Designing a minibinder against a DUF371 domain-containing protein

The target was a DUF371 domain-containing protein from the TACK group.

Target sequence: MLLKEVFKAWGHPNVKATHKTTLEITREDYLTPRGDCIVAIKSERSVADLNHNLKQALMQRNARVTLKLKVLDVEDVVTGFGNEKLLLTSQMSMVCRKSDYICPRTLMIKCDKSAADIDRELIRYLKQGAQVEVTIEVEV

Starting minibinder: MLERLIAAAPPSDAAFARYLREAEEELGRYETAEEVPRFMARQGPALHRALVARGISEDDRQDVFNQIWRHGDRLEHRRRAALQ

Predicted structure:
């Protein structure tokens, strides 16, 4: 069974995308250089306000998850896993983690990419403040 | 911030969860960004040692501390927005 949600977020001049183990998308409308895991701001969604059925799928033991980021013709994909212990309670953001560490912001774990691994052409558009289309797919 | 860590802490580590909860409540009561560096000076070394002792990786520990520093950024942002 495949579940999908699509929403928008925006880049920002302070996007660095240099964090080696996480990638974050936030609803906040500002970004300082401290946010080196953040690739997009003003997100229409946090983990808490994702579609209910998608959240239930994320919390299955065998959930396989993809997050796609697309600006114009440029896209990149992060793959990872859901987990039955995910909380999905943060109203602020969502985080993809290479580790298996779970907190209220964690969307998915054991990811193949962090912010530092995202295509630098995509990051260049995000540094210009471009709108990014975010697609989350969960297969259970 | 630290409440997020509390939720992730193993159930068998109740003392750590309690420590984190108390710190989270203190951080949540702050009204100015300057209170965060004071918290870090007072509590940072102990929190660091506690995370190391529990095998939390350097990168995940960095994420934890970055969230506390970003709390200060959030407080300052709200203050500036309120002055407009």
């Amino acid at each position: 069974m495949l579940l999908k949600e699509v929403f928008k977020a925006w880049g920002h001049p302070n996007v660095k995308a240099t964090h080696k183990t996480t990638l974050e998308i936030t609803r906040e409308d500002y970004l300082t250089p401290r946010g080196d895991c953040i690739v997009a701001i003003k997100s229409e969604r946090s983990v808490a306000d994702l579609n209910h059925n998608l959240k239930q799928a994320l919390m299955q033991r065998n959930a396989r998850v993809t997050l796609k980021l697309k600006v114009l013709d440029v896209e990149d994909v992060v793959t990872g896993f859901g987990n039955e212990k995910l909380l999905l309670t943060s109203q602020m953001s969502m985080v993809c983690r290479k580790s298996d560490y779970i907190c209220p912001r964690t969307l998915m774990i054991k990811c193949d990419k962090s912010a530092a691994d995202i295509d630098r052409e995509l990051i260049r558009y995000l540094k210009q403040g471009a709108q990014v289309e975010v697609t989350i797919e969960v297969e259970v | 911030m630290l409440e997020r860590l509390i939720a992730a802490a193993p159930p068998s580590d109740a003392a750590f969860a309690r420590y984190l909860r108390e710190a989270e409540e203190e951080l949540g009561r702050y009204e100015t960004a300057e209170e965060v560096p004071r918290f870090m000076a007072r509590q940072g070394p102990a929190l660091h040692r506690a995370l190391v002792a529990r095998g939390i990786s350097e990168d995940d520990r960095q994420d934890v501390f970055n969230q506390i520093w970003r709390h200060g950024d959030r407080l300052e942002h709200r203050r500036r927005a309120a002055l407009q």

All structures and binding effects described here were predicted by computer, and none was measured in a laboratory.

The first mutant combined the binder replacements Q62Y, D63W and R70N. Predicted binding was greatly reduced, and the starting sequence remained the working design, the best so far and the basis for the next mutant. All three positions lay in helix 4. Q62 had no steady partner, but D63 had formed salt bridges with target R97 and R105, and R70 with target E24 and E28. The mutant could not be placed reliably, plausibly because neutral side chains could not supply these charge pairs.

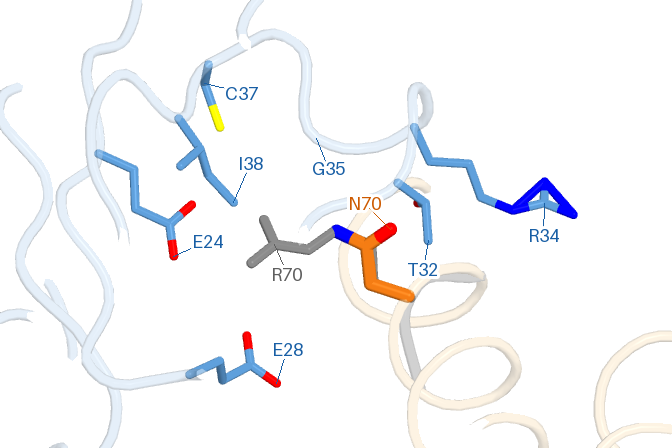
R70N overlaid on the earlier pose near target E24, E28 and R34, with the old side chain gray, the new one orange and target residues blue. Only one of the repeated predictions is pictured each time, with dashes for its possible hydrogen bonds; the text counts only contacts that most of the models share.

The single replacement Q67M, also in helix 4, was expected to reduce affinity. Glutamine had rested against target R105. Methionine lacks its polar amide, which may have mattered beside an arginine, but the modelled pose was too uncertain to tell.

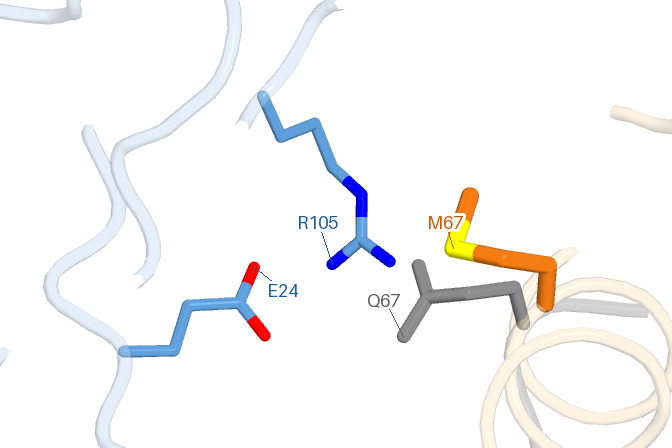
Q67M beside target E24 and R105.

With R70F and D73E, the binder was far less likely to bind, by the model, and had no dependable pose. Phenylalanine could not reproduce the salt bridges of R70. D73 had hydrogen-bonded to target T32 and paired with target R34, and glutamate held the same charge farther from the helix. Either replacement could have been responsible.

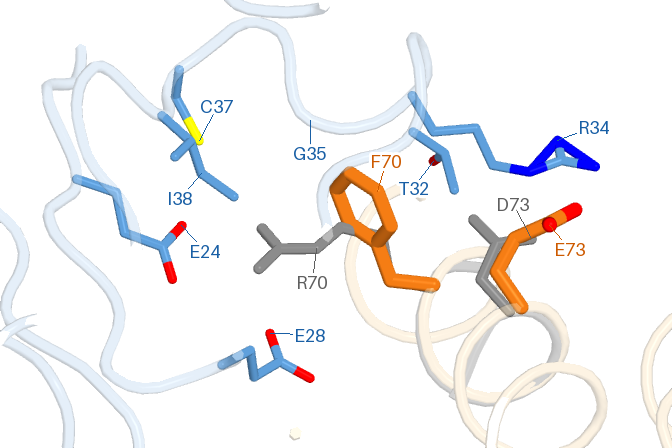
R70F and D73E overlaid on the earlier pose near target E24, E28, T32 and R34.

R4F, in helix 1, greatly improved predicted binding and gave a new working design. Arginine had lain against target C103, whereas phenylalanine found no steady partner. The binder shifted, bringing its L20 against target C103 and P104 and its D13 into a salt bridge with target K85, while some contacts at the far end of helix 4 were lost. Removing a charge from beside a nonpolar patch may have helped, but no direct contact of F4 explained the gain.

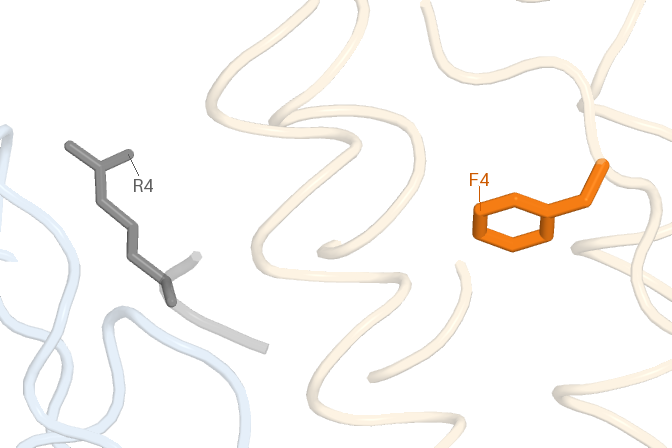
R4F, with the old binder overlaid on the new pose and no target residue near enough to draw.

The next mutant carried D60Q, Q62D and Q67M in helix 4. It was predicted to stabilize the complex and became the working design. Q60 still leaned on target Y101 but gave up the aspartate's salt bridge to target R97 and hydrogen bond to target S99. D62 gained a hydrogen bond to target H19, and M67 lay along target R105 without glutamine's hydrogen bond.

The pose moved again. The new contacts of binder D13 and L20 disappeared, binder D59 hydrogen-bonded to target S99, and F4 settled against target L87, Y101, I102 and P104, a largely nonpolar surface suited to a phenyl ring. Q67M, unfavorable alone, was at least tolerated in this setting.

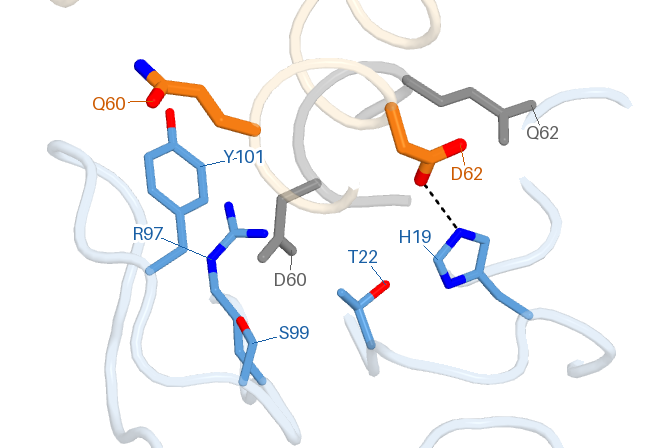
D60Q and Q62D near target H19, R97, S99 and Y101.

Predicted binding was essentially unchanged by the binder replacements T32V, N66R and R74Y, which were not kept. Binder position 32 lay in a loop with no steady target contact. In helix 4, N66 had only grazed target H19, while R66 packed against it and formed a salt bridge with target D36. Position 74 stayed marginal, brushing target Y30. The added charge pair thus came with no net benefit.

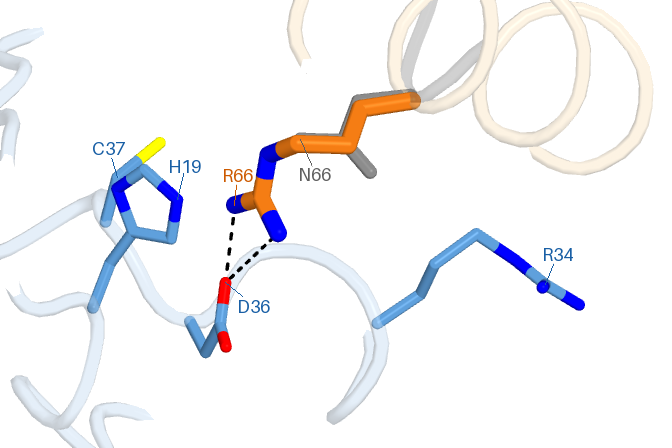
N66R near target H19, R34 and D36.

A mutant bearing D59G, R70K and R74Y was expected to be a much weaker binder, and its position on the target was uncertain. R74Y had just been tolerated, which cast suspicion on the other replacements. Glycine removed the hydrogen bond from D59 to target S99 and tends to loosen helices. Lysine kept the charge of R70, but lacks the broad guanidinium group that had engaged target E24.

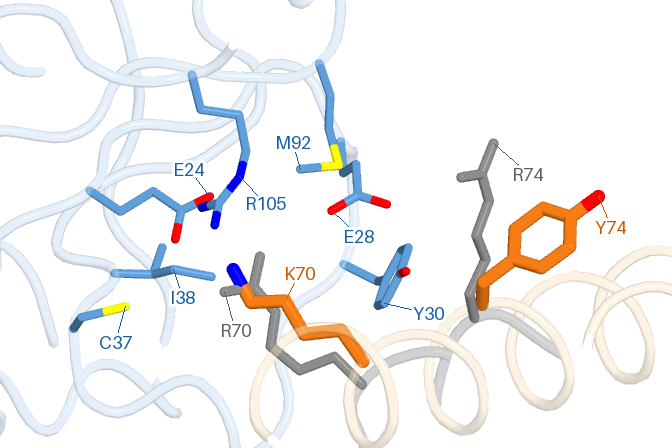
R70K and R74Y overlaid on the earlier pose near target E24, E28 and Y30.

Together, F4Y, M67L, D73E and R74K were predicted to destabilize the complex severely. Y4 lost the patch around target L87 and I102, and the branched L67 no longer rested on target R105. E73 preserved the links to target T32 and R34, and K74 remained peripheral. Elsewhere, binder D62 parted from target H19 and binder D63 from target R97. Even chemically conservative replacements, taken together, undid much of the modelled fit.

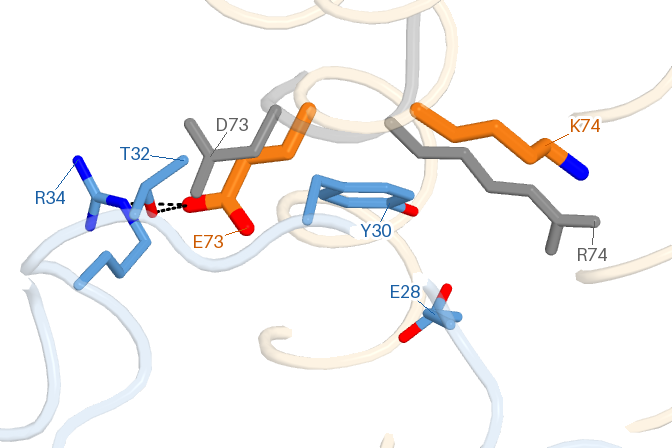
D73E and R74K near target E28, Y30, T32 and R34.

The reversion Q60D reduced predicted binding. Aspartate recovered its salt bridge with target R97 and hydrogen bond to target S99, but binder D59 lost its own bond to S99, and F4 left target L87 and I102. This single replacement showed that the model preferred glutamine here, perhaps because the aspartate's polar contacts favored a pose that seated F4 less well.

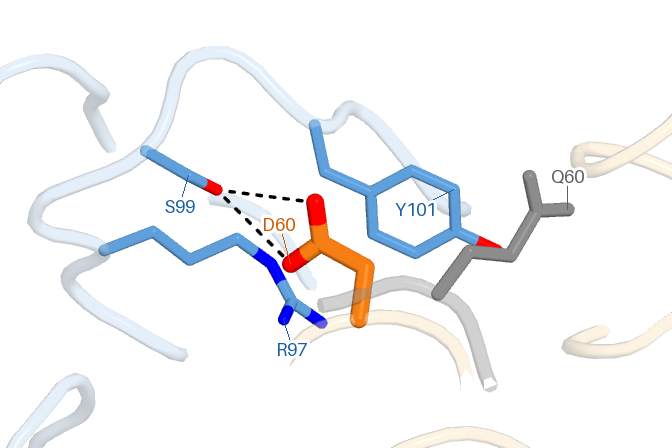
Q60D beside target R97, S99 and Y101.

R70N, this time alone, was expected to reduce affinity sharply. Arginine had paired with target E24, despite lying near the like charge of target R105. The short, neutral asparagine merely brushed target R34, and packing was also lost between binder M67 and target R105 and between F4 and target I102. Reaching the acidic site apparently mattered more than relieving any repulsion.

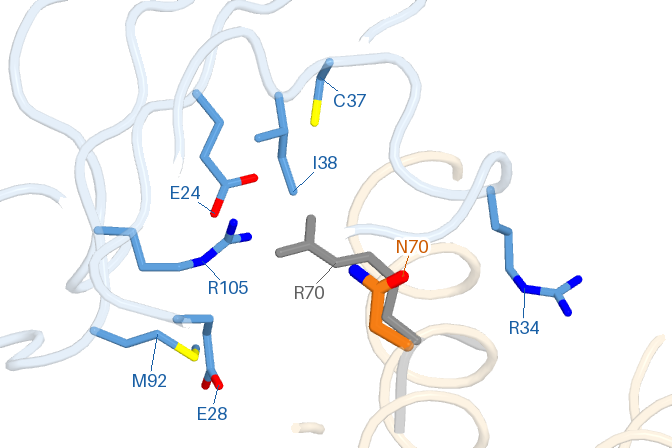
R70N near target E24, E28, R34 and R105.

The binder replacements A7E, G28R, N66R and R74Y were expected to enhance affinity, and the mutant became the working design. R66 again lay on target H19 and paired with target D36, Y74 skimmed target Y30, and M67 gained packing on target M92. Binder positions 7 and 28, in helices 1 and 2, had no steady contacts before or after. Since N66R and R74Y had earlier been part of a neutral combination, the salt bridge alone could not be credited. Exchanging glycine for arginine may have steadied helix 2.

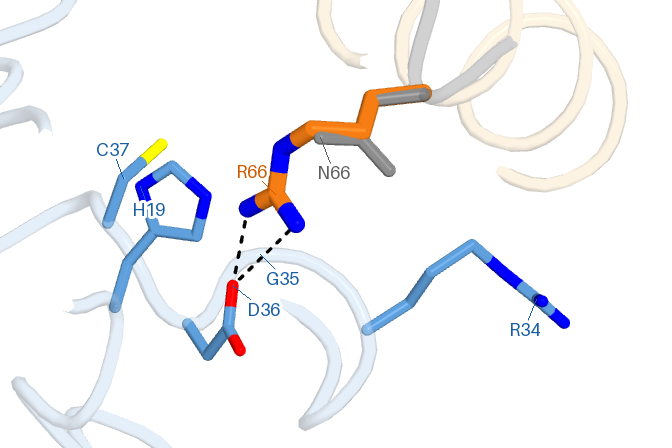
N66R near target H19, R34, D36 and C37.

Predicted binding fell steeply with F4Y, D59E and Q60R. Y4 kept part of the nonpolar patch and hydrogen-bonded to the backbone of target I102, but left target Y101. The longer E59 reached target R97 and hydrogen-bonded to target S99, while R60 stayed on Y101. Against these new polar contacts, binder D62 lost target H19, and R60 added positive charge near a basic part of the target. The individual effects could not be separated.

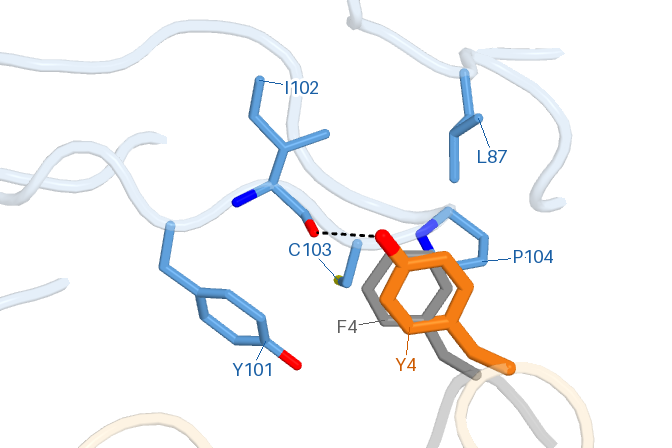
F4Y near target L87, Y101, I102, C103 and P104.

A17I in helix 2 and A50R in helix 3 made the binder more likely to bind, by the model, and both were carried into the working design. Neither position held a steady contact with the target before or after. An effect on the binder's own fold or surface charge was possible, but the contacts offered no explanation.

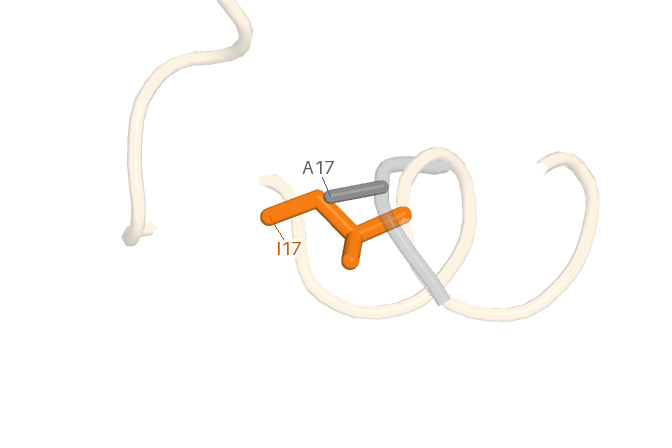
A17I, with no target residue near enough to draw.

The combination of Q60W, R66Y, R70N and Y74I gave a binder expected to be much weaker. W60 added a hydrogen bond to target Y101, and I74 packed on target Y30. However, Y66 and N70 made only glancing contacts, forfeiting the arginines' salt bridges to target D36, E24 and E28. The hydrogen bonds from binder D62 to target H19 and from binder H77 to target D29 also vanished. R70N had been costly alone and probably contributed again.

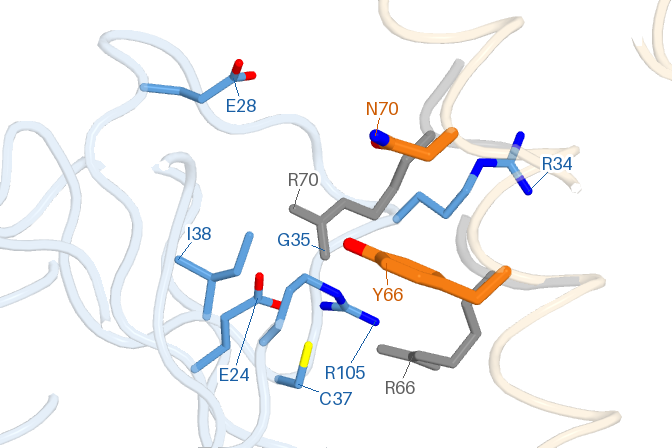
R66Y and R70N near target E24, E28, R34 and C37.

F4Y, D59E, D73N and H77D greatly reduced predicted binding. Y4 no longer packed on target Y101 or I102, while E59 again paired with target R97. Near the end of helix 4, N73 kept the hydrogen bond to target T32 but had no charge to offer target R34. D77 stayed on target Y30 but lost histidine's hydrogen bond to target D29, an unsuitable partner for another acid. Binder D62 and R66 also lost their hold on target H19.

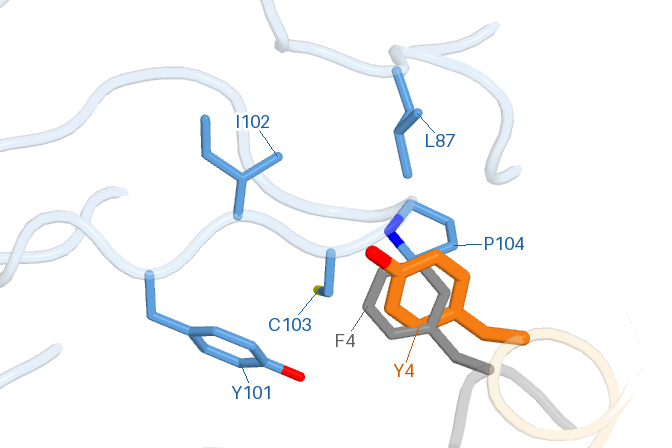
F4Y beside target L87, I102, C103 and P104.

The model rated a mutant with D59Y, M67I and R70I far less likely to bind, and could not place it with confidence. A bulky ring replaced the small acid beside target S99, and a rigid, branched side chain replaced the methionine lying on target M92 and R105. Isoleucine at position 70 left target E24 and E28 without their arginine, probably part of the cost.

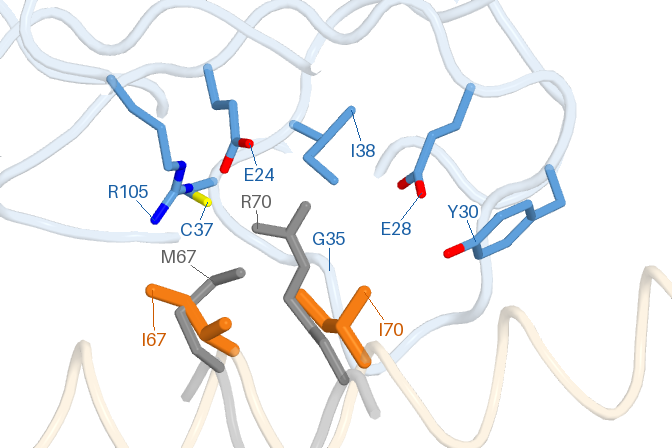
R70I and M67I overlaid on the earlier pose near target E24, E28 and R105.

Q60D paired with M67H was predicted to destabilize the complex markedly. D60 remained against target Y101 without regaining its salt bridge. H67 hydrogen-bonded to target R105 but lost methionine's packing on target M92, and F4 slipped off target P104. Q60D had already been unfavorable alone, so histidine's share was uncertain.

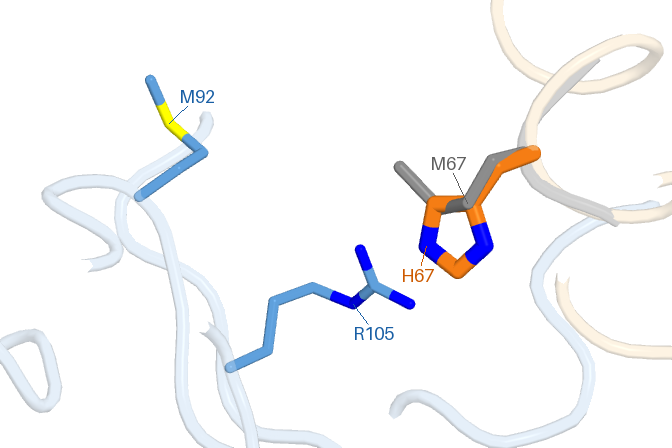
M67H beside target M92 and R105.

E7R, Q60D and D63E were expected to reduce affinity greatly. Binder position 7 still had no steady partner, and D60 hydrogen-bonded to target Y101. D63 had paired with both target R97 and R105, whereas the longer E63 kept only R105 and moved against target C103. F4 lost its packing on target L87, Y101 and C103, suggesting that the changes in helix 4 had also disturbed the seating of helix 1.

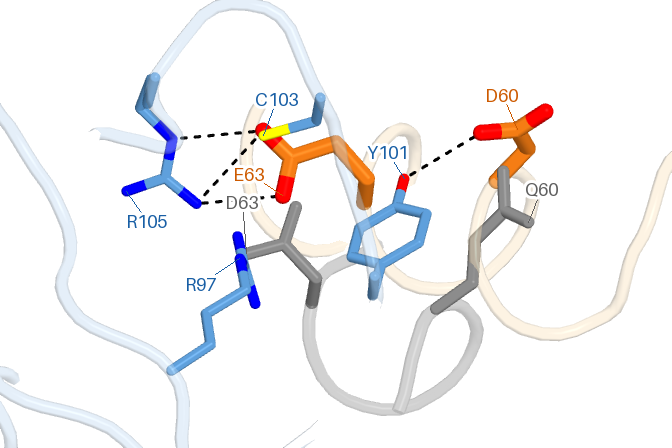
D63E and Q60D near target R97, Y101, C103 and R105.

The best design overall was the working design that had acquired A17I and A50R. It carried R4F, A7E, A17I, G28R, A50R, D60Q, Q62D, N66R, Q67M and R74Y, had a confidently modelled interface, and was predicted to bind far better than the starting design.

Final sequence: MLEFLIEAAPPSDAAFIRYLREAEEELRRYETAEEVPRFMARQGPALHRRLVARGISEDQRDDVFRMIWRHGDYLEHRRRAALQ

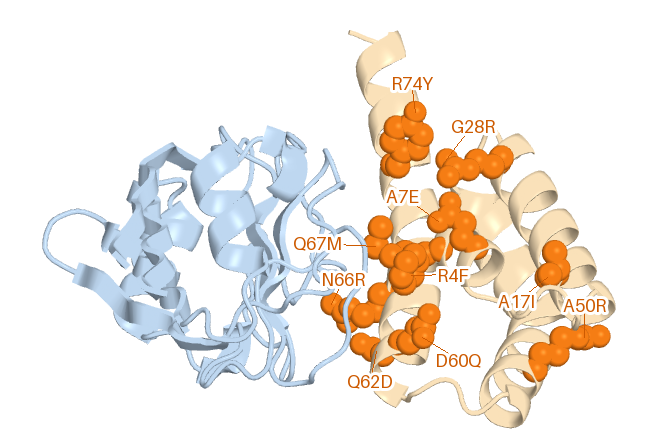
The final complex, with the target pale blue, the binder pale orange and side chains that differ from the start shown as orange spheres.

For this target, the predictions favored a helix presenting charges matched to the surface. Binder R70 faced target E24 and E28, D63 lay between target R97 and R105, and D73 met target T32 and R34. The evidence was strongest for arginine at position 70, since every mutant that replaced it had much poorer predicted binding. The acids at 63 and 73 were changed only alongside other residues. Support came from binder D62 and R66 at target H19 and D36, W69 on target R34, H77 at target D29 and Y30, and D59 beside target S99.

The predictions also favored phenylalanine at binder position 4, over the target patch of L87 and Y101 to P104, and neutral glutamine at 60, against Y101. Flexible methionine at 67 fitted against target M92 and R105, though only in the later background. The changes to avoid most clearly were R70N and a return to aspartate at 60. Tyrosine at 4, other residues at 59, and branched residues or histidine at 67 appeared only in unfavorable combinations. An extra salt bridge or hydrogen bond was no guarantee of better predicted binding, especially when it came at the expense of the packing of F4 or the contacts with target H19.